The target is a bacterial DinB-like domain-containing protein. Its site is a largely helical surface, rich in aromatic residues and histidines, bordered by strands and an N-terminal loop. The binder is a helical miniprotein of 75 residues. All structures here are modeled, and every effect on binding is a prediction drawn from them.

Target sequence: MMDSLEHKKYPIGKFEYAGEITDQHIDQYIGTIKNFPTKLKDAIRNFSDDMLDTQYRMDGWTVRQLVSHLADSHMQSFSRFKLALTEDNPTIKPYDEAKWAELQDCRNEPVKASLMILDGLHCRWTHLLKTMTNKDFERTFFHPEHNKKIYLRDNVAFYAWHCRHHLAHIESLIKEKGWA

Starting binder sequence: MSLAEMLENPDEAIKIVREYDPAAAEEIRRKLERVRELVDRGASDSEIMMAFLDILEKLREAARKIEAMEAEKRR

The two are predicted to dock like this:
């Protein structure tokens, strides 16, 4: 694919990457989402409880809370995909990420539970994404807190980034602490 | 190029836009800085998503302008 685009690259090719979400971008995003649970498990494979209960910089969450947040956030996203695929521009219910992270299943639960959720969830999520047509990716849900329609093509792009973003938080913490 | 790639190499995407529309390139640069600031402060996923979508909208607008300018060159 990239080689076939070399004759038209830079003005048009780069512009597609920067300005349009193409079928190739969607395939890349699905791959990122599919591989995320394994990459997360690998990153924290040898973390002790003390390491899991270490706060990274963002908002005072521990790594344990972050892993639980990923399960919660991605469950919400998966549900929003299914709602948007079965209803016409459905209104989703926002949730309070910070308050959820303070609940006991996030603050004190063994990370294994959240990792198991992510394994099953990302398997079903990426299977669903792989079956979606271009028409399906044009479907929306309504976010009432921001008064905005969210296209599924944009939502998948965001959650591919979200996976990389939070994995990078863990990797930066490992480097900062010298835990390599 | 994804948003994550642009946040790590923001100048490449901005350079292309700047050649055609300097004002749009500067606006996109500022929006990318805003996303980085939100990330650094630990803003909610919802807030970061809105900033992310705003950048995508601006990139789409730039895409249309660039394509029109390239079509004009081919005349």

Initially, binder helix 4 supplies most of the interface. Its I48, M49 and F52 gather around target F158, while its D45 hydrogen-bonds to target H69, S73 and H162. Mutations always refer to the binder, and the baseline is the best design so far.

The first trial combines D40->N and I66->M, and the predicted bottom line is unchanged binding. In helix 3, residue 40 trades a faint contact with target M58 for one with R57. In helix 4, methionine gives up isoleucine's packing on target F15 and only grazes I12, suggesting that this peripheral contact is dispensable. The starting design remains the baseline.

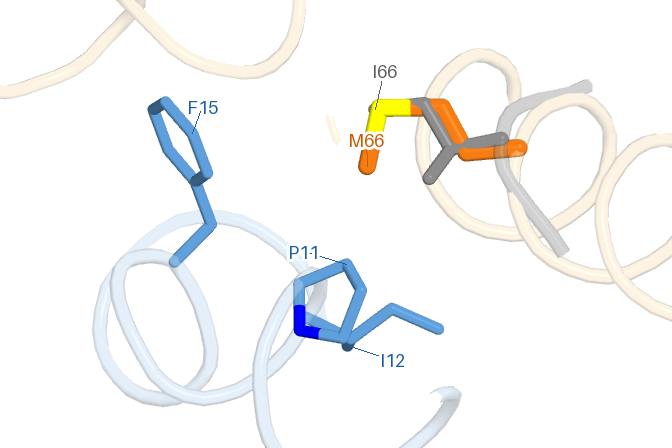
I66->M near target P11, I12 and F15, with the old side chain gray, the new one orange and target residues blue. In every panel, a dashed line is a polar contact in that particular model; the text goes by what most predictions agree on, which may be fewer bonds.

Should L3->D and A43->P be adopted, the target is expected to be held far more weakly. Neither L3 in helix 1 nor A43 in a loop has a steady target contact, and the variant cannot be placed with confidence, so contacts offer no explanation. The added charge or proline's rigidity might disturb the binder's fold. Both are dropped.

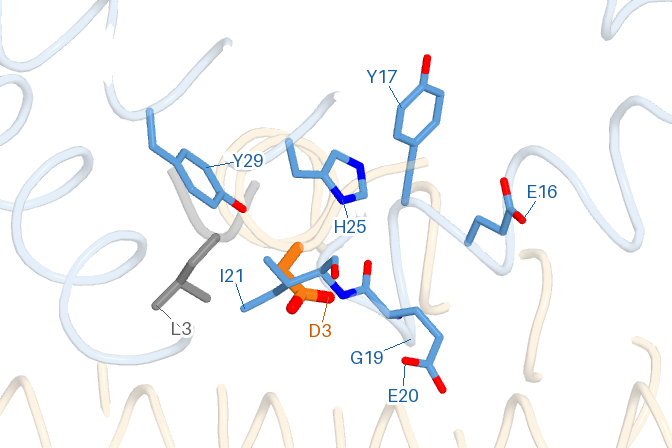
L3->D, laid onto the earlier pose, near target Y17, E20, I21 and H25.

Set against the baseline, the variant with M1->A and V39->H is predicted to bind about the same. The N-terminal residue only brushes the target loop in either form. In helix 3, valine packs on target W161 and H165, whereas histidine hydrogen-bonds to H165 and H169. Polar contacts may offset the lost tryptophan packing. The baseline stands.

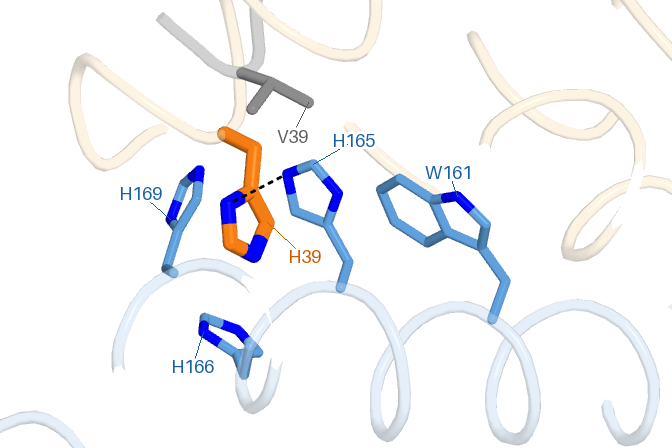
V39->H beside target W161, H165, H166 and H169.

If A4->G and E5->D are made, the binder is predicted to bind better. Neither helix 1 position previously has a steady target contact. Now the pose shifts, glycine grazes target H25 and Y29, and aspartate hydrogen-bonds to H25. The smaller residues may let this helix settle against the target, although their effects cannot be separated. The variant becomes the baseline.

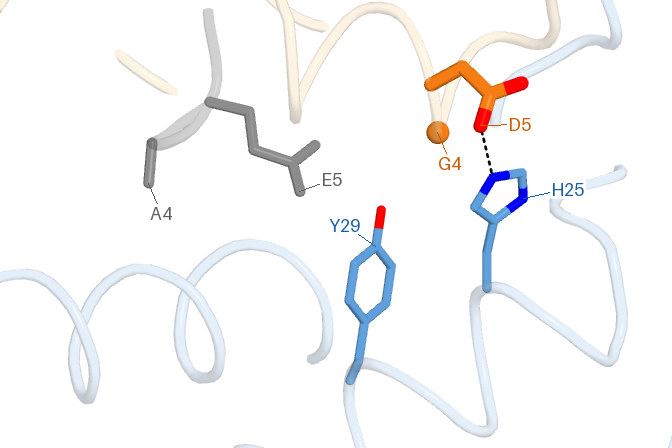
A4->G and E5->D near target H25 and Y29, with the old binder laid onto the new pose.

Within helix 4, D45->N and F52->L decrease the predicted affinity. Asparagine keeps the hydrogen bonds to target H69 and H162 and removes a like-charge approach to E97, but a neutral amide may be a weaker partner for histidines. Leucine retains target F158 and W161 while losing A157, and the pose shifts. Either mutation could be responsible, and neither is kept.

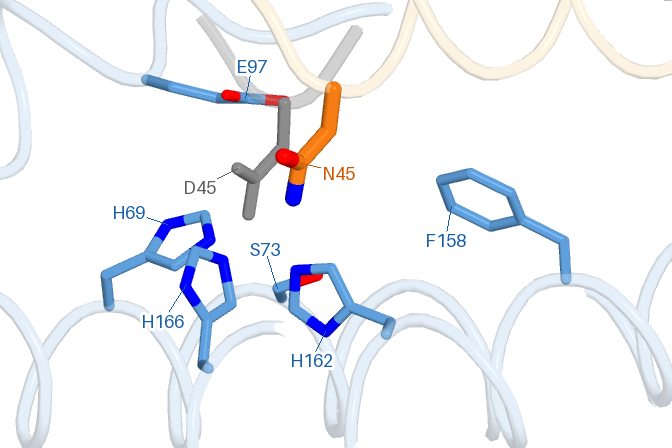
D45->N among target H69, S73, E97 and H162.

For L7->F with I48->Q, the computed result is essentially unaffected binding. In helix 1, phenylalanine reaches target W161, where leucine only skims Y29 and A157. In helix 4, glutamine preserves isoleucine's W161 contact, adds F158 and hydrogen-bonds to H165. The cost of burying an amide, or the loss of binder M1's backbone bond to target K14, may cancel these gains. The baseline is retained.

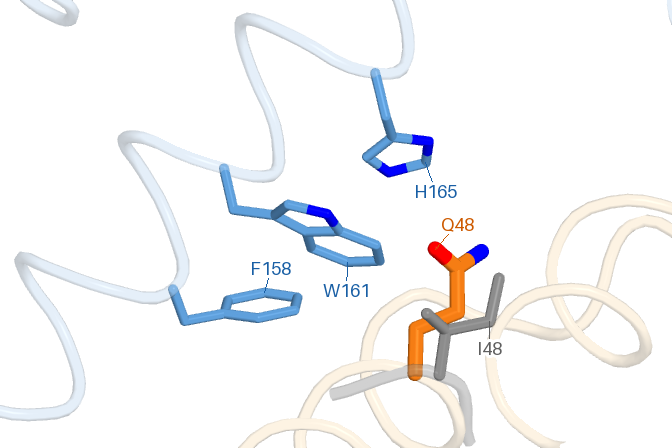
I48->Q beside target F158, W161 and H165.

Should S46->T and R60->F be introduced into helix 4, a weaker hold is predicted. Threonine gains a hydrogen bond to target E97 but only packs on H146, to which serine hydrogen-bonds. Phenylalanine cannot reproduce arginine's salt bridge with target D154 and lies against T22 and R153 in a shifted pose. The lost polar pairings plausibly outweigh the new contacts, and the pair is discarded.

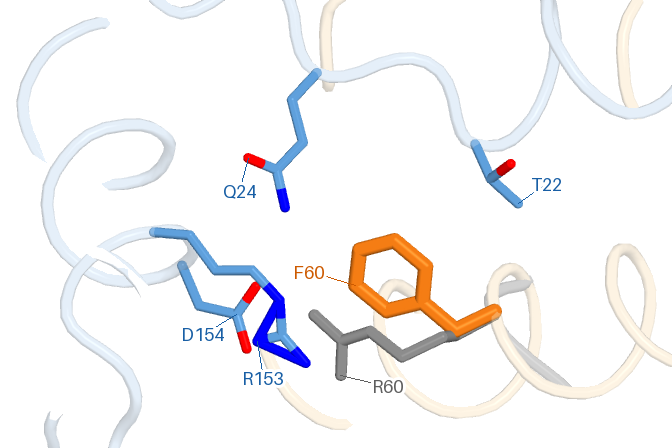
R60->F near target T22, R153 and D154, with the old binder laid onto the new pose.

The variant carrying E8->A and V39->R is predicted to bind more weakly than the baseline. Alanine removes a salt bridge from helix 1 to target R164. Arginine still packs on target H165, but the backbone hydrogen bond to R57 disappears, and a positive charge may sit poorly near that arginine. Neither is retained.

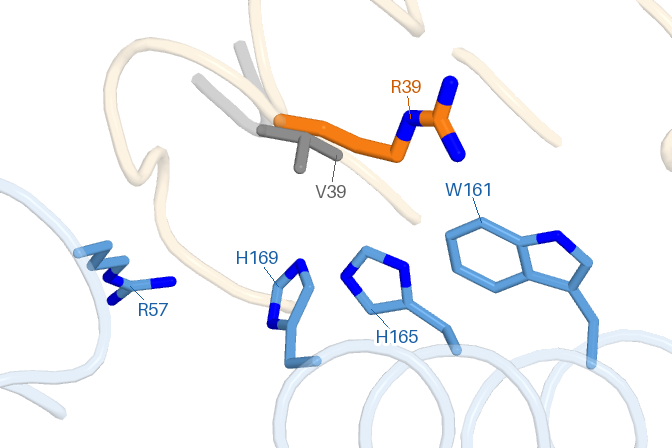
V39->R near target R57, W161, H165 and H169.

If G4->A and M69->E are made, the binder is expected to bind worse. The pose shifts, and residue 4 grazes target W161 and R164 instead of H25 and Y29. Residue 69, in helix 4, has no steady contact in either form. The restored methyl group may displace helix 1, though an indirect effect of glutamate is possible. The baseline stays.

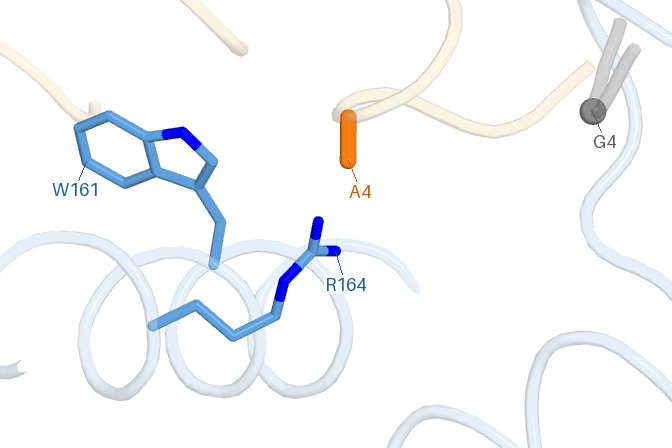
G4->A near target W161 and R164, with the old binder laid onto the new pose.

Together, V39->F and K58->E increase the predicted affinity. Phenylalanine extends valine's packing on target H165 to W161, H166 and H169, a suitable setting for an aromatic ring. Residue 58, in helix 4, makes no steady target contact before or after, but nearby binder D54 gains a salt bridge with target K148. Either mutation may contribute, and both enter the baseline.

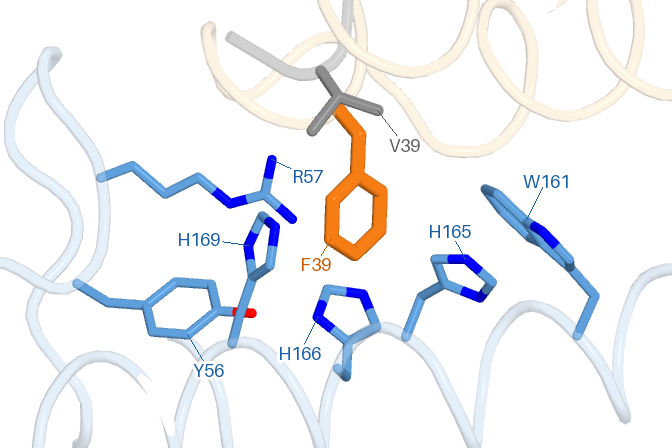
V39->F among target W161, H165, H166 and H169.

With F39->V and I48->L, the predicted outcome is improved binding. Valine keeps target W161 and H165 but relinquishes H166 and H169, while leucine packs on F158 and W161 just as isoleucine does. These contacts do not explain the gain, although leucine's shape and greater helix propensity may help. The ring at 39 is evidently not required. This variant, still carrying E58, becomes the baseline.

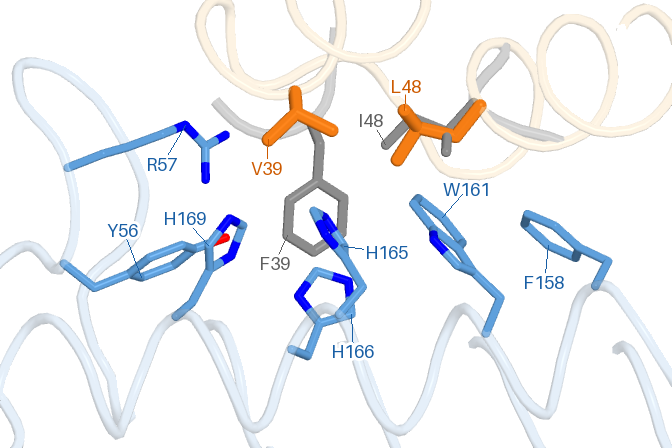
F39->V and I48->L beside target F158, W161 and H165.

Should V39->L and L48->A be adopted, the modeled hold becomes far weaker. Residue 39 still meets target W161 and H165, and residue 48 still meets F158 and W161. Alanine, however, probably leaves space unfilled against those rings, and leucine at 39 may also fit less well. Both are rejected.

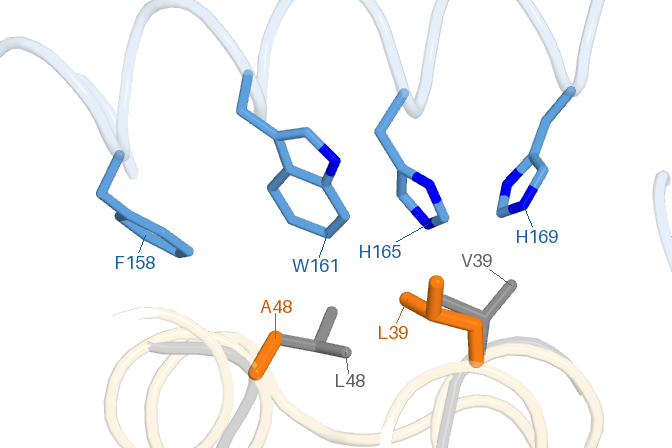
V39->L and L48->A near target F158, W161, H165 and H169.

Compared with the baseline, the variant with G4->A and S46->V is predicted to bind far more weakly. Valine packs on target H143 and H146 but loses the hydrogen bonds to H146 and E97. Alanine again leaves target H25 and Y29, and neighboring binder L3 loses its contacts with the target loop. Both changes echo earlier setbacks, though neither is tested alone, and neither is kept.

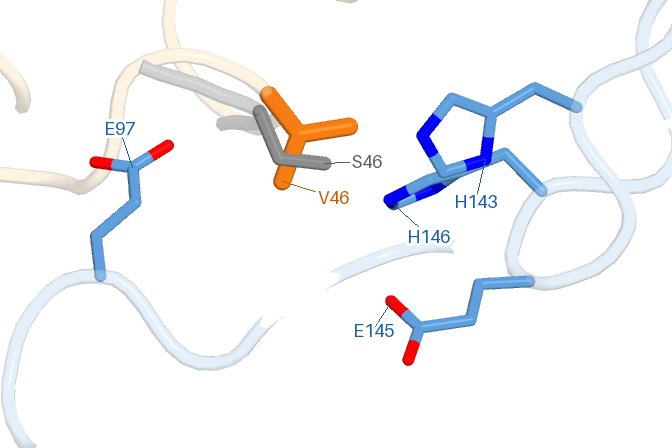
S46->V near target E97, H143, E145 and H146.

If I55->L and L59->M are made, better binding is predicted. Neither helix 4 position contacts the target steadily before or after, so the interface does not account for the result. Improved packing within the binder is one possibility. Both are carried into the baseline.

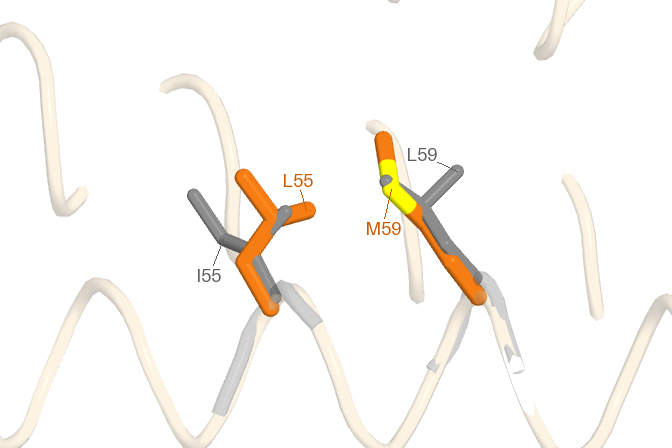
I55->L and L59->M, with no target residue close enough to be drawn.

Within the binder, L3->F and R64->M sharply decrease the predicted affinity. Leucine packs on target E20 and I21, whereas the bulkier phenylalanine only skims I21 and Y29. In helix 4, methionine loses arginine's packing on target G19 and its salt bridge with E20. The pose shifts and binder R60 also loses E20, suggesting that the grip on this loop has loosened. The baseline is unchanged.

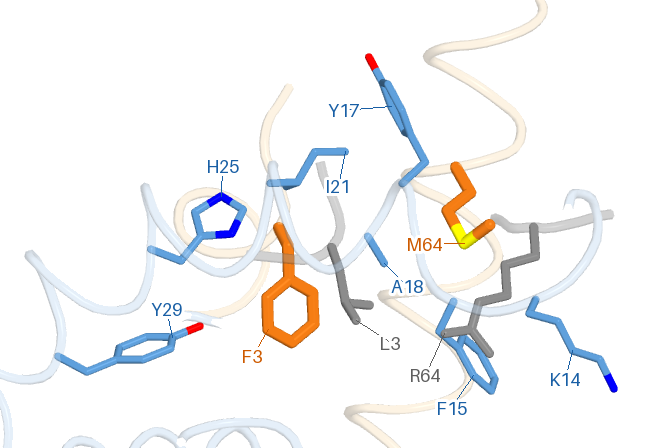
L3->F and R64->M near target Y17, A18, I21 and Y29.

For E8->H with A63->W, the prediction is poorer binding. Histidine makes only glancing contacts around target Q28, which glutamate already brushes. In helix 4, tryptophan packs on target F15 and Y17, where alanine just reaches Y17. The added contacts do not explain the decline, and both mutations are dropped.

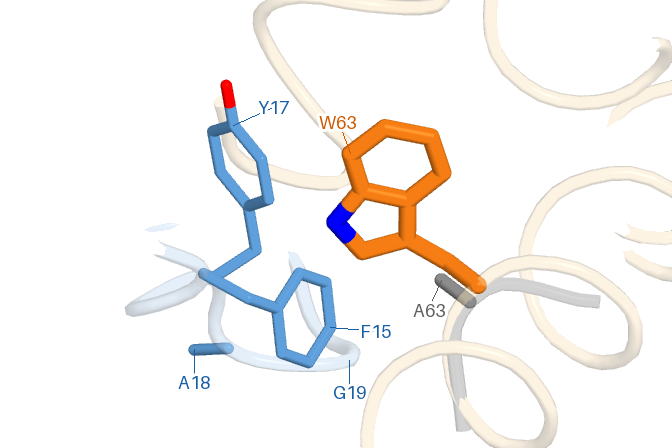
A63->W beside target F15, Y17, A18 and G19.

The best design overall carries A4->G, E5->D, I48->L, I55->L, K58->E and L59->M. It is predicted to bind far better than the start, with a confidently modeled interface.

Final binder sequence: MSLGDMLENPDEAIKIVREYDPAAAEEIRRKLERVRELVDRGASDSELMMAFLDLLEEMREAARKIEAMEAEKRR

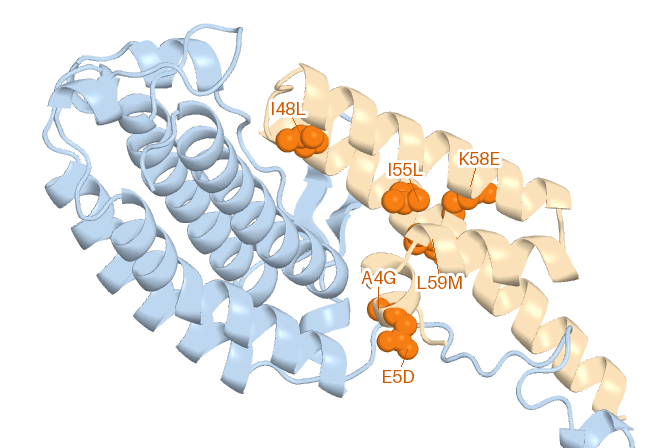
The final complex, with the target pale blue, the binder pale orange and side chains that differ from the start as orange spheres.

The predictions favor a hydrophobic center, with binder V39, L48, M49 and F52 covering the patch around target F158 and W161, and L53 and L56 extending it toward I150 and I21. Around it, they favor aspartate at 45 for the target's histidines, serine at 46 for H146, aspartate at 54 for K148, and arginines at 60 and 64 for the acidic patch of D154 and E20. Helix 1 fares best with leucine at 3 against the target loop, glycine at 4 and aspartate at 5 toward H25.

Because mutations come in pairs, individual penalties remain inferences. The predictions nonetheless argue against shrinking residue 48 to alanine, placing arginine at 39, restoring alanine at 4, adding a branched side chain at 46, or exchanging the salt-bridging arginines for hydrophobic residues. Extra contacts from a bulkier side chain do not by themselves promise tighter predicted binding.